Designing a minibinder for an ArnR1-like winged helix-turn-helix protein

The starting design is a 92-residue minibinder that lays its first two helices against the target, an ArnR1-like winged helix-turn-helix domain-containing protein from a Candidatus Bathyarchaeota archaeon.

Starting design: SFKRKVAGFVNFFKQNIDELAEDANDKKALRDSQPLVLEVVFGDDDDEDEEADDPETAARKLREIRRVFRRAAPKFSAKVIRVVEEKLEELQ

Target: MTRRTRAEVILNILTLASNGVTKTRLMYHCNMNYMHFNRYLKELLEAELIQELKTNSAEGIIRKYKTTEKGMQLVEILRKAKEYINI

Predicted structure:
Amino acid sequence: MTRRTRAEVILNILTLASNGVTKTRLMYHCNMNYMHFNRYLKELLEAELIQELKTNSAEGIIRKYKTTEKGMQLVEILRKAKEYINI
Amino acid sequence: SFKRKVAGFVNFFKQNIDELAEDANDKKALRDSQPLVLEVVFGDDDDEDEEADDPETAARKLREIRRVFRRAAPKFSAKVIRVVEEKLEELQ
């Protein structure tokens, strides 16, 4: 069993959230240990790599998570690094 | 623990969706149901891996998960309903 690195997890989350996604869809699609997802999301929000967007709808407030410009810069750095080394 | 069992439940359907689904409706219904299951168990920001639900809380969350699938039941084929019920029994 191969454990994913912190960098791989962060890259995946930020990539999946690039266009905005609800929390549970993000959690479902990131193919990670669900028991740790909330910790990662909190850290990414605090680092301003991801942002919460609130949208009003007929069903109430919809909260989506979208990778910030800073977060997209990190995505490109991590993608480039993966071309050279196993991170 | 109950959280680990639910993670396994979600992962089972994720890994086997193409084999289990008879058509596109089954696939959509299965994909739409799993984020709702995750919300019941992993939606709270205080849910960390070192906390375990007590039996009463686990039972309540299981009832909520069953409710998700009762609402979704008209969208599933009979085959998928049988598998869902079998996997739900394993969570008890």

From binder helix 1, A7, V10 and N11 meet target Y34, while V10 and K14 meet target Y28. From binder helix 2, Q34, P35, L38, E39 and F42 cover a patch made of target T24, M27, Y28, Y34 and M35. Binder G43 and D45 make polar contacts with target K23. All structures and binding effects here are computed, so they are plausible estimates and not measurements.

1. What happens with L38→M, in the middle of the binder's contact face? Prediction: affinity is lower. Leucine rests against target M27, Y28 and Y34, whereas the methionine variant cannot be placed reliably. Both are hydrophobic, so leucine's compact, branched shape may matter in these surroundings. The starting design remains the current lead.

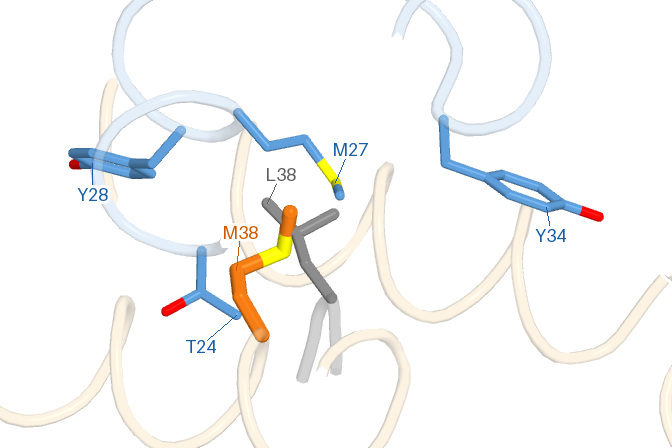
Binder L38→M, with the old side chain in gray, the new one in orange, and target T24, M27, Y28 and Y34 in blue. Only one of the repeated predictions is pictured each time, with dashes for its possible hydrogen bonds; the text goes by what most predictions agree on, which may be fewer bonds.

2. How about L38→V together with D45→Y in the binder's loop? Prediction: binding is reduced. The variant has no dependable pose, so its new contacts are unknown. Valine may be too short for leucine's site, and tyrosine cannot keep aspartate's salt bridge to target K23. Either could contribute.

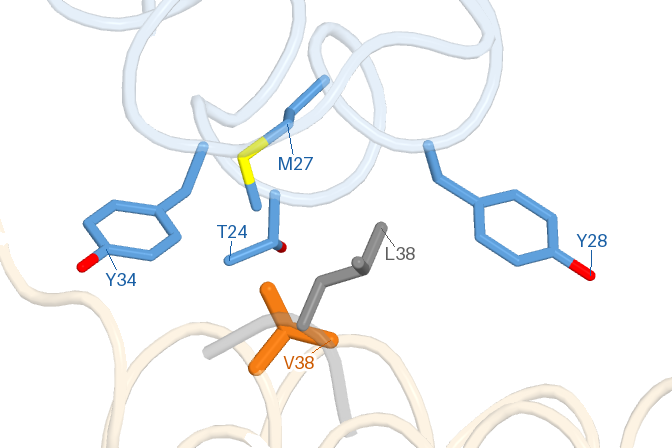
Binder L38→V beside target T24, M27, Y28 and Y34.

3. What do K14→Y in helix 1 and D45→N in the loop do? Prediction: affinity is much lower. Lysine lies against target Y28 and hydrogen-bonds to its backbone, which a rigid tyrosine may be unable to copy. Asparagine removes the charge that pairs with target K23. The variant's placement is too uncertain to say more.

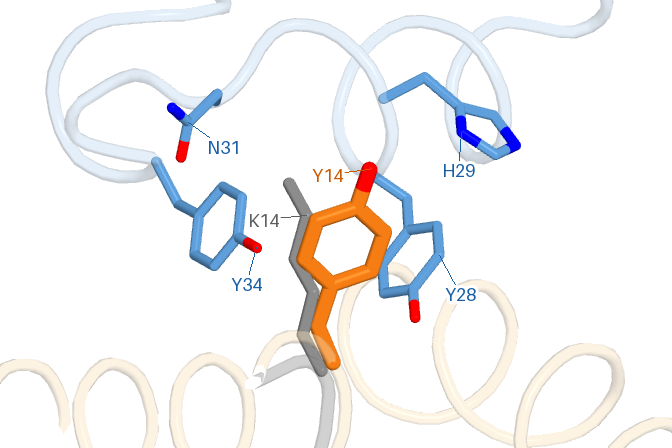
Binder K14→Y, laid onto the earlier design's pose, with target Y28, H29, N31 and Y34.

4. Suppose each contact helix gets a mutation, V10→F and P35→K? Prediction: binding is sharply reduced. Valine touches target Y28 and Y34, and proline touches target T24 and Y28, but no clear pose emerges for the variant. Phenylalanine might crowd the tyrosines, and lysine might be repelled by nearby target R25.

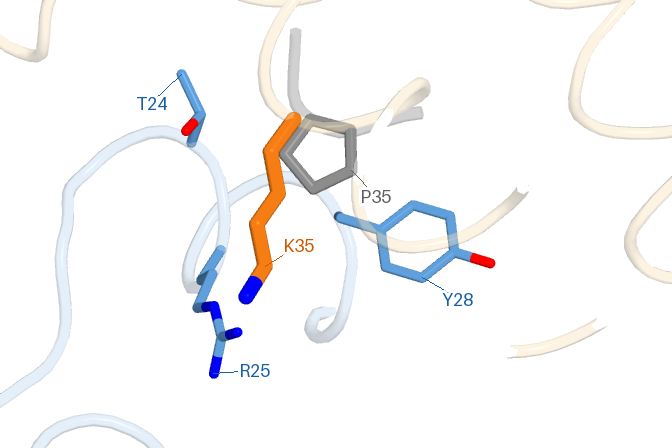
Binder P35→K, overlaid on the earlier design's pose, near target T24, R25 and Y28.

5. What follows from Q34→L and F42→E, both in helix 2? Prediction: affinity is far lower. In the current lead, glutamine meets target Y28 and phenylalanine covers target M27, Y34 and M35. The variant finds no settled position. Burying a carboxylate in that largely nonpolar patch is a likely cost, though the two mutations are not separated here.

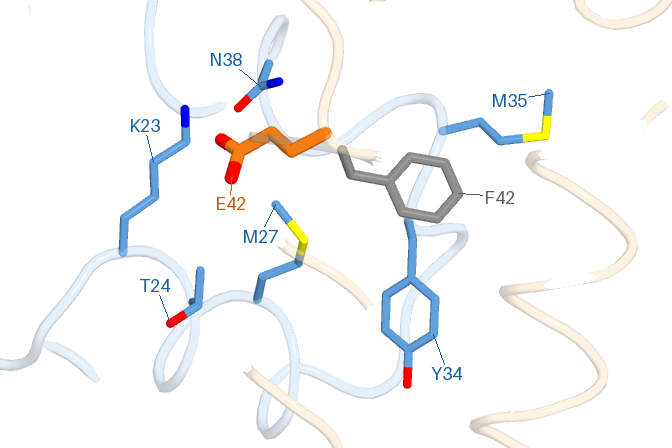
Binder F42→E, placed in the earlier design's pose, among target K23, T24, M27, Y34, M35 and N38.

6. How does the binder fare with F42→M and G43→L in helix 2, plus E48→R and D49→Q in the loop? Prediction: binding is greatly reduced. The variant loses the aromatic ring and the glycine whose backbone bonds to target K23. It also puts a positive charge where glutamate grazed target R39, while binder D49 had no steady partner to lose. Without a trustworthy pose, the cause stays open.

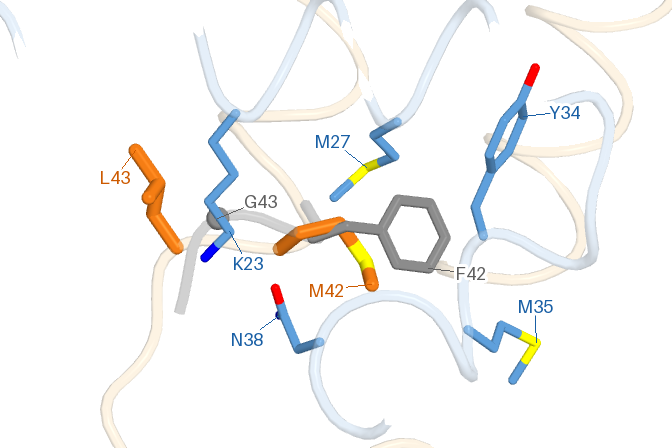
Binder F42→M and G43→L, laid onto the earlier design's pose, with target K23, M27, Y34, M35 and N38.

7. What about R31→Q and P35→I, a turn apart in helix 2? Prediction: binding is improved. Glutamine settles against target Y28, which arginine only brushed. Isoleucine keeps proline's contacts with target T24 and Y28 and adds target R25, and binder D49 gains a hydrogen bond to target N38. Fuller packing and a helix freed of proline may both help. This variant becomes the current lead.

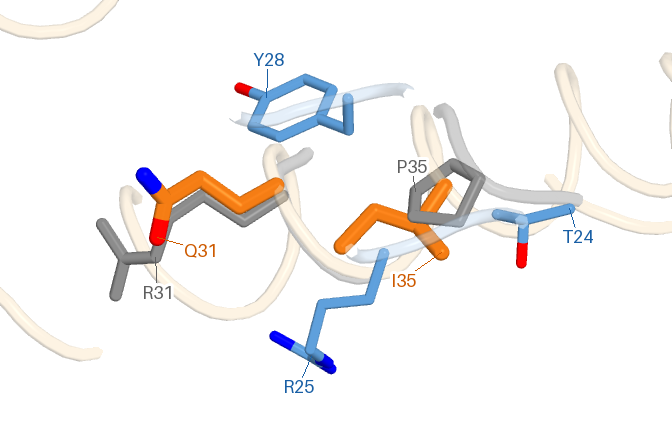
Binder P35→I and R31→Q beside target T24, R25 and Y28.

8. Where do Q31→F, I35→P, E39→D and E48→D take the current lead? Prediction: affinity is much lower. The first three replace residues touching target T24, R25 or Y28, the last has no regular partner, and the resulting pose is uncertain. Proline's return may disturb helix 2, but the other mutations could share the blame.

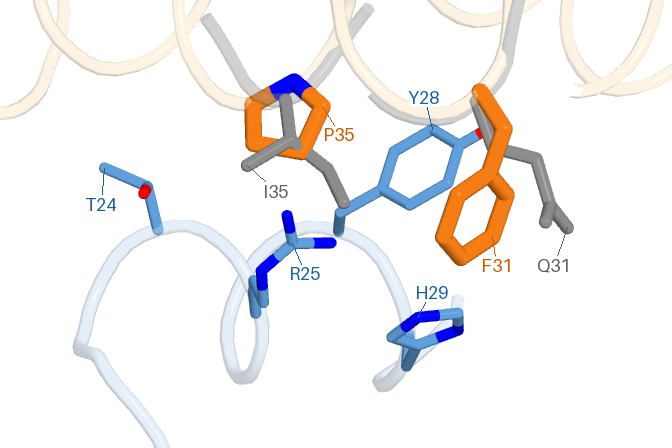
Binder I35→P and Q31→F with target T24, R25, Y28 and H29.

9. What does L38→M do in this background, paired with E48→K? Prediction: binding is reduced. Methionine keeps target M27 and Y28 but loses target Y34. Binder V10 and N11 also let go of that tyrosine, and binder I35 leaves target T24. Binder position 48 makes no lasting contact either way, which suggests that methionine is unsettling its neighbours.

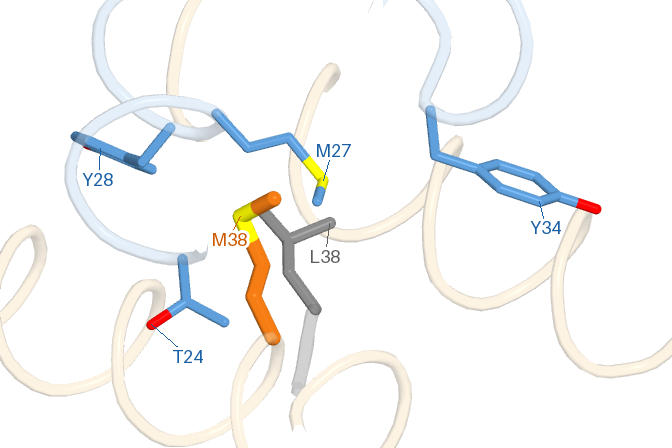
Binder L38→M among target T24, M27, Y28 and Y34.

10. And if L38→M comes with D45→N and D49→A? Prediction: affinity is lower. The pose shifts, and the same contacts with target Y34 and T24 disappear. In the loop, asparagine drops a faint contact with target K23, while alanine still touches target M35 but cannot keep the hydrogen bond to target N38.

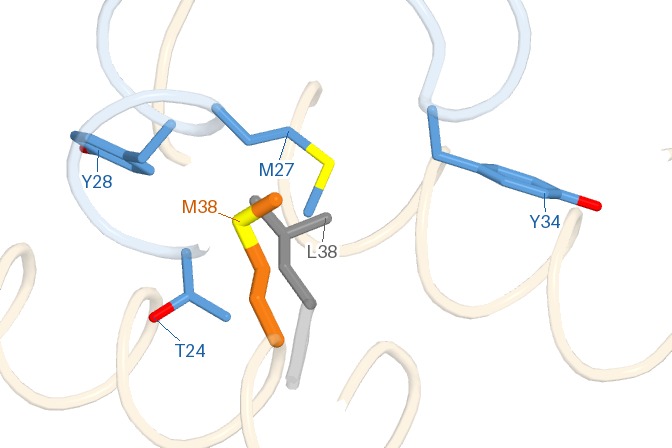
Binder L38→M, with target T24, M27, Y28 and Y34 around it.

11. What comes of an aromatic ring, L38→F, along with E48→N and D49→N? Prediction: binding is strongly reduced. Phenylalanine meets target M27 and Y28, but the binder moves and again sheds contacts with target Y34 and T24. Binder N48 has no steady partner, and N49 trades the bond to target N38 for a light touch on target Y34. Extra bulk and a less acidic loop are both possible causes.

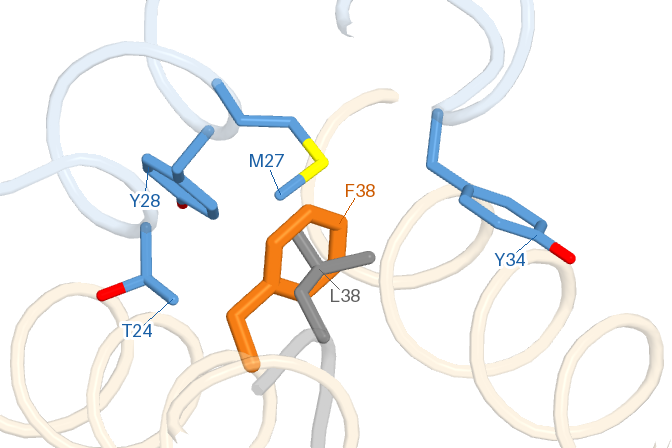
Binder L38→F next to target T24, M27, Y28 and Y34.

12. What is the effect of A7→Q in helix 1 with D32→E, S33→T and E39→D in helix 2? Prediction: affinity is higher. Alanine simply rested on target Y34, whereas glutamine hydrogen-bonds to its backbone. Binder E32 preserves a salt bridge to target R25, D39 stays on target T24, and T33 makes no steady contact. As the pose shifts, binder K3 reaches target Y34 while V10 and N11 leave it, and binder L38 exchanges target M27 for T24. The new hydrogen bond is a plausible source of the gain, though it is not tested alone. All four mutations enter the current lead.

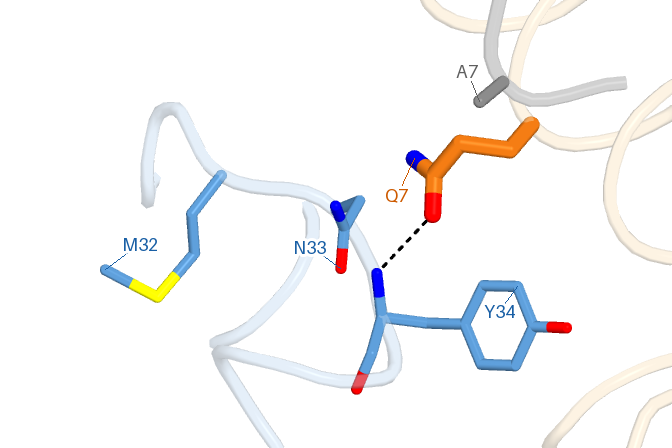
Binder A7→Q beside target M32, N33 and Y34.

13. How do Q34→L in helix 2, D47→G in the loop and K61→Q in helix 3 play out? Prediction: binding is improved. Leucine takes over glutamine's contact with target Y28, perhaps giving the ring a better nonpolar partner. Glycine comes just within reach of target K23, and binder position 61 remains without a partner. The contacts change too little to settle the cause, but they come with a gain that points to F42→E as the trouble in variant 5. This is now the current lead.

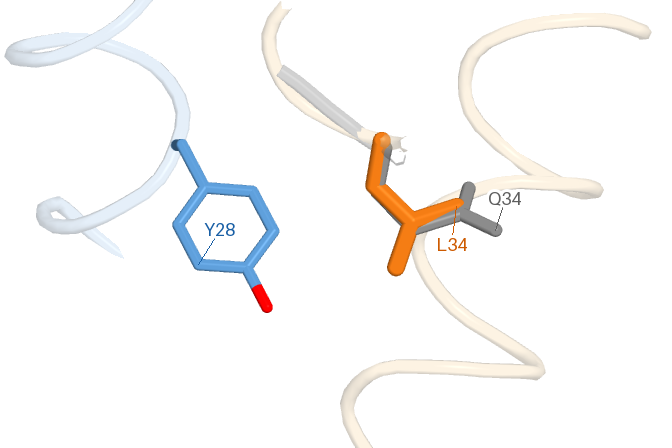
Binder Q34→L next to target Y28.

14. What if three hydrophobic residues are exchanged at once, L34→M, L38→M and F42→L? Prediction: binding is essentially unchanged. Binder M34 holds target Y28, M38 holds it too while swapping target T24 for M27, and L42 retains target M27 and Y34. Binder I35 and D39 gain interactions with target T24, and D45 with target N38. The earlier cost of L38→M may depend on its surroundings or be offset here. The current lead stays.

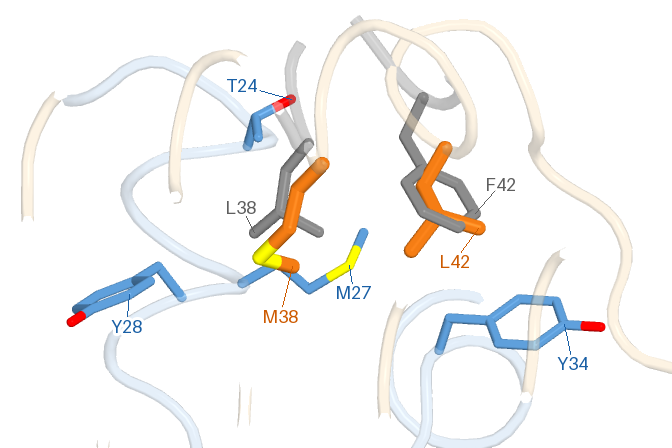
Binder F42→L and L38→M with target T24, M27, Y28 and Y34.

15. What does F42→Q do on its own? Prediction: affinity is far lower. Glutamine still touches target M27 and even hydrogen-bonds to target T24, as binder D39 now does, but it loses target Y34. Taken with the tolerated leucine variant, this suggests that the site needs hydrophobic cover and that added hydrogen bonds do not replace it.

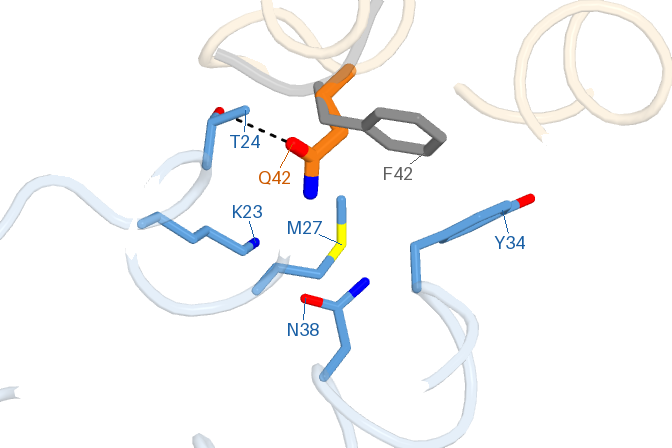
Binder F42→Q among target K23, T24, M27, Y34 and N38.

16. How does a variant with V10→M, L38→Q, D39→E and G47→K compare? Prediction: binding is greatly reduced. Binder M10 and E39 keep their predecessors' partners, target Y28 and T24. Binder Q38 retains target Y28 but loses T24, K47 has no hold on target K23, and Q7 loses a hydrogen bond to the backbone of target M32. A polar amide in the middle of the hydrophobic face is one likely cost.

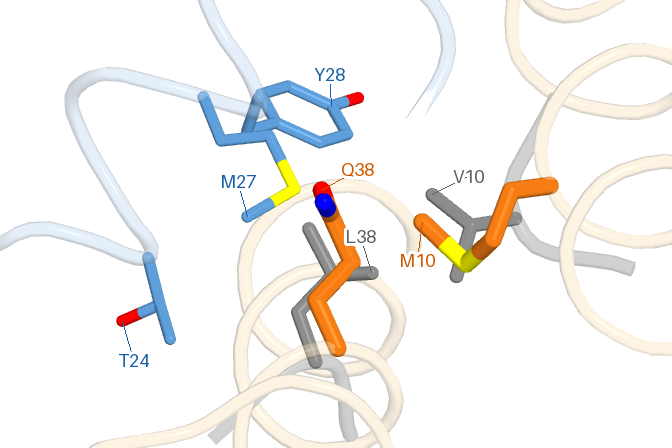
Binder L38→Q and V10→M near target T24, M27 and Y28.

17. What results from K14→V, L34→F and D45→E? Prediction: affinity is much lower. Valine touches target Y28 and N31 but cannot make lysine's hydrogen bonds to N31 and the Y28 backbone. Phenylalanine stays on target Y28, glutamate only skims target K23 and R63, and binder D39 gains a bond to target T24. Losing lysine's bonds would also fit variant 3, although neither variant isolates that position.

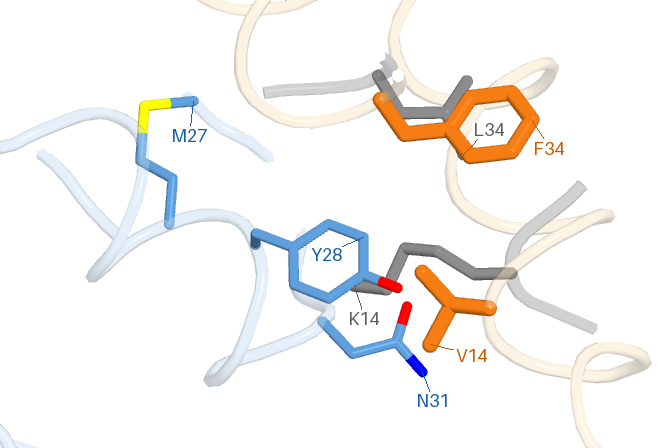
Binder K14→V and L34→F with target M27, Y28 and N31.

18. What happens with G43→Y alone, at the end of helix 2? Prediction: affinity is higher. Glycine made only glancing contact with target T24, while tyrosine lies against target R63 on a strand. Binder I35 regains target T24, D39 hydrogen-bonds to it, and the backbone of binder F42 bonds to target K23. Aromatic rings pair well with arginine, so the tyrosine probably extends the interface and steadies the helix. The mutation is kept.

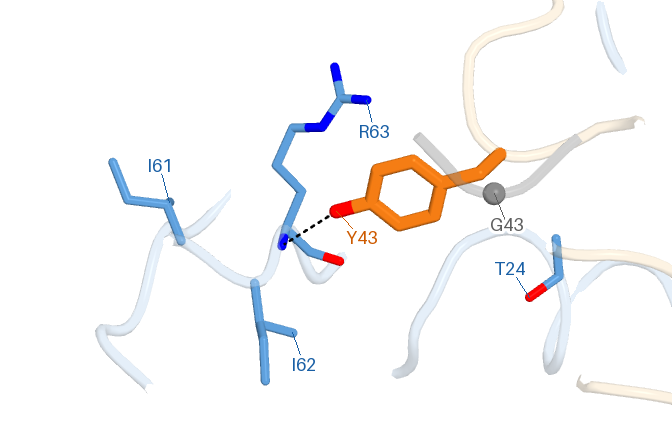
Binder G43→Y beside target T24, I61, I62 and R63.

Variant 18 is the best design overall, with a confidently modelled interface and predicted binding much improved over the start. It carries A7→Q, R31→Q, D32→E, S33→T, Q34→L, P35→I, E39→D, G43→Y, D47→G and K61→Q.

Final design: SFKRKVQGFVNFFKQNIDELAEDANDKKALQETLILVLDVVFYDDDGEDEEADDPETAARQLREIRRVFRRAAPKFSAKVIRVVEEKLEELQ

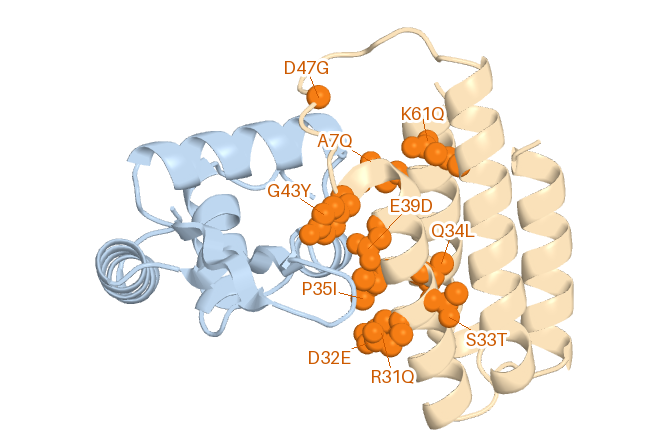
The whole final complex, with the target in pale blue, the binder in pale orange and side chains that differ from the start as orange spheres.

So what does this target want from a binder? The predictions favor a mostly hydrophobic cradle for target Y28, built from binder V10, L34, I35 and L38 and edged by Q31 and K14, with the lysine bonding to the target's backbone. They also favor a hydrophobic residue at binder position 42 to cover target M27 and Y34. Phenylalanine serves there, and leucine is tolerated in one combination.

Around this core, the favored design has a glutamine at position 7 bonding to the backbone of target M32 and Y34, an acid at 32 for target R25, an aspartate at 39 for target T24 and a tyrosine at 43 for target R63. Only the tyrosine's predicted benefit is shown in isolation. The binder's acidic loop suits the target's basic edge, with D44 pairing with target R63, E48 with target R39 and K42, and D45 hydrogen-bonding to target K23 and N38.

The predictions argue against a polar or charged residue at binder position 42, and no replacement of L38 comes with improved predicted binding. Variants that remove K14 or add positive charge to the loop also fare worse, though always in the company of other mutations.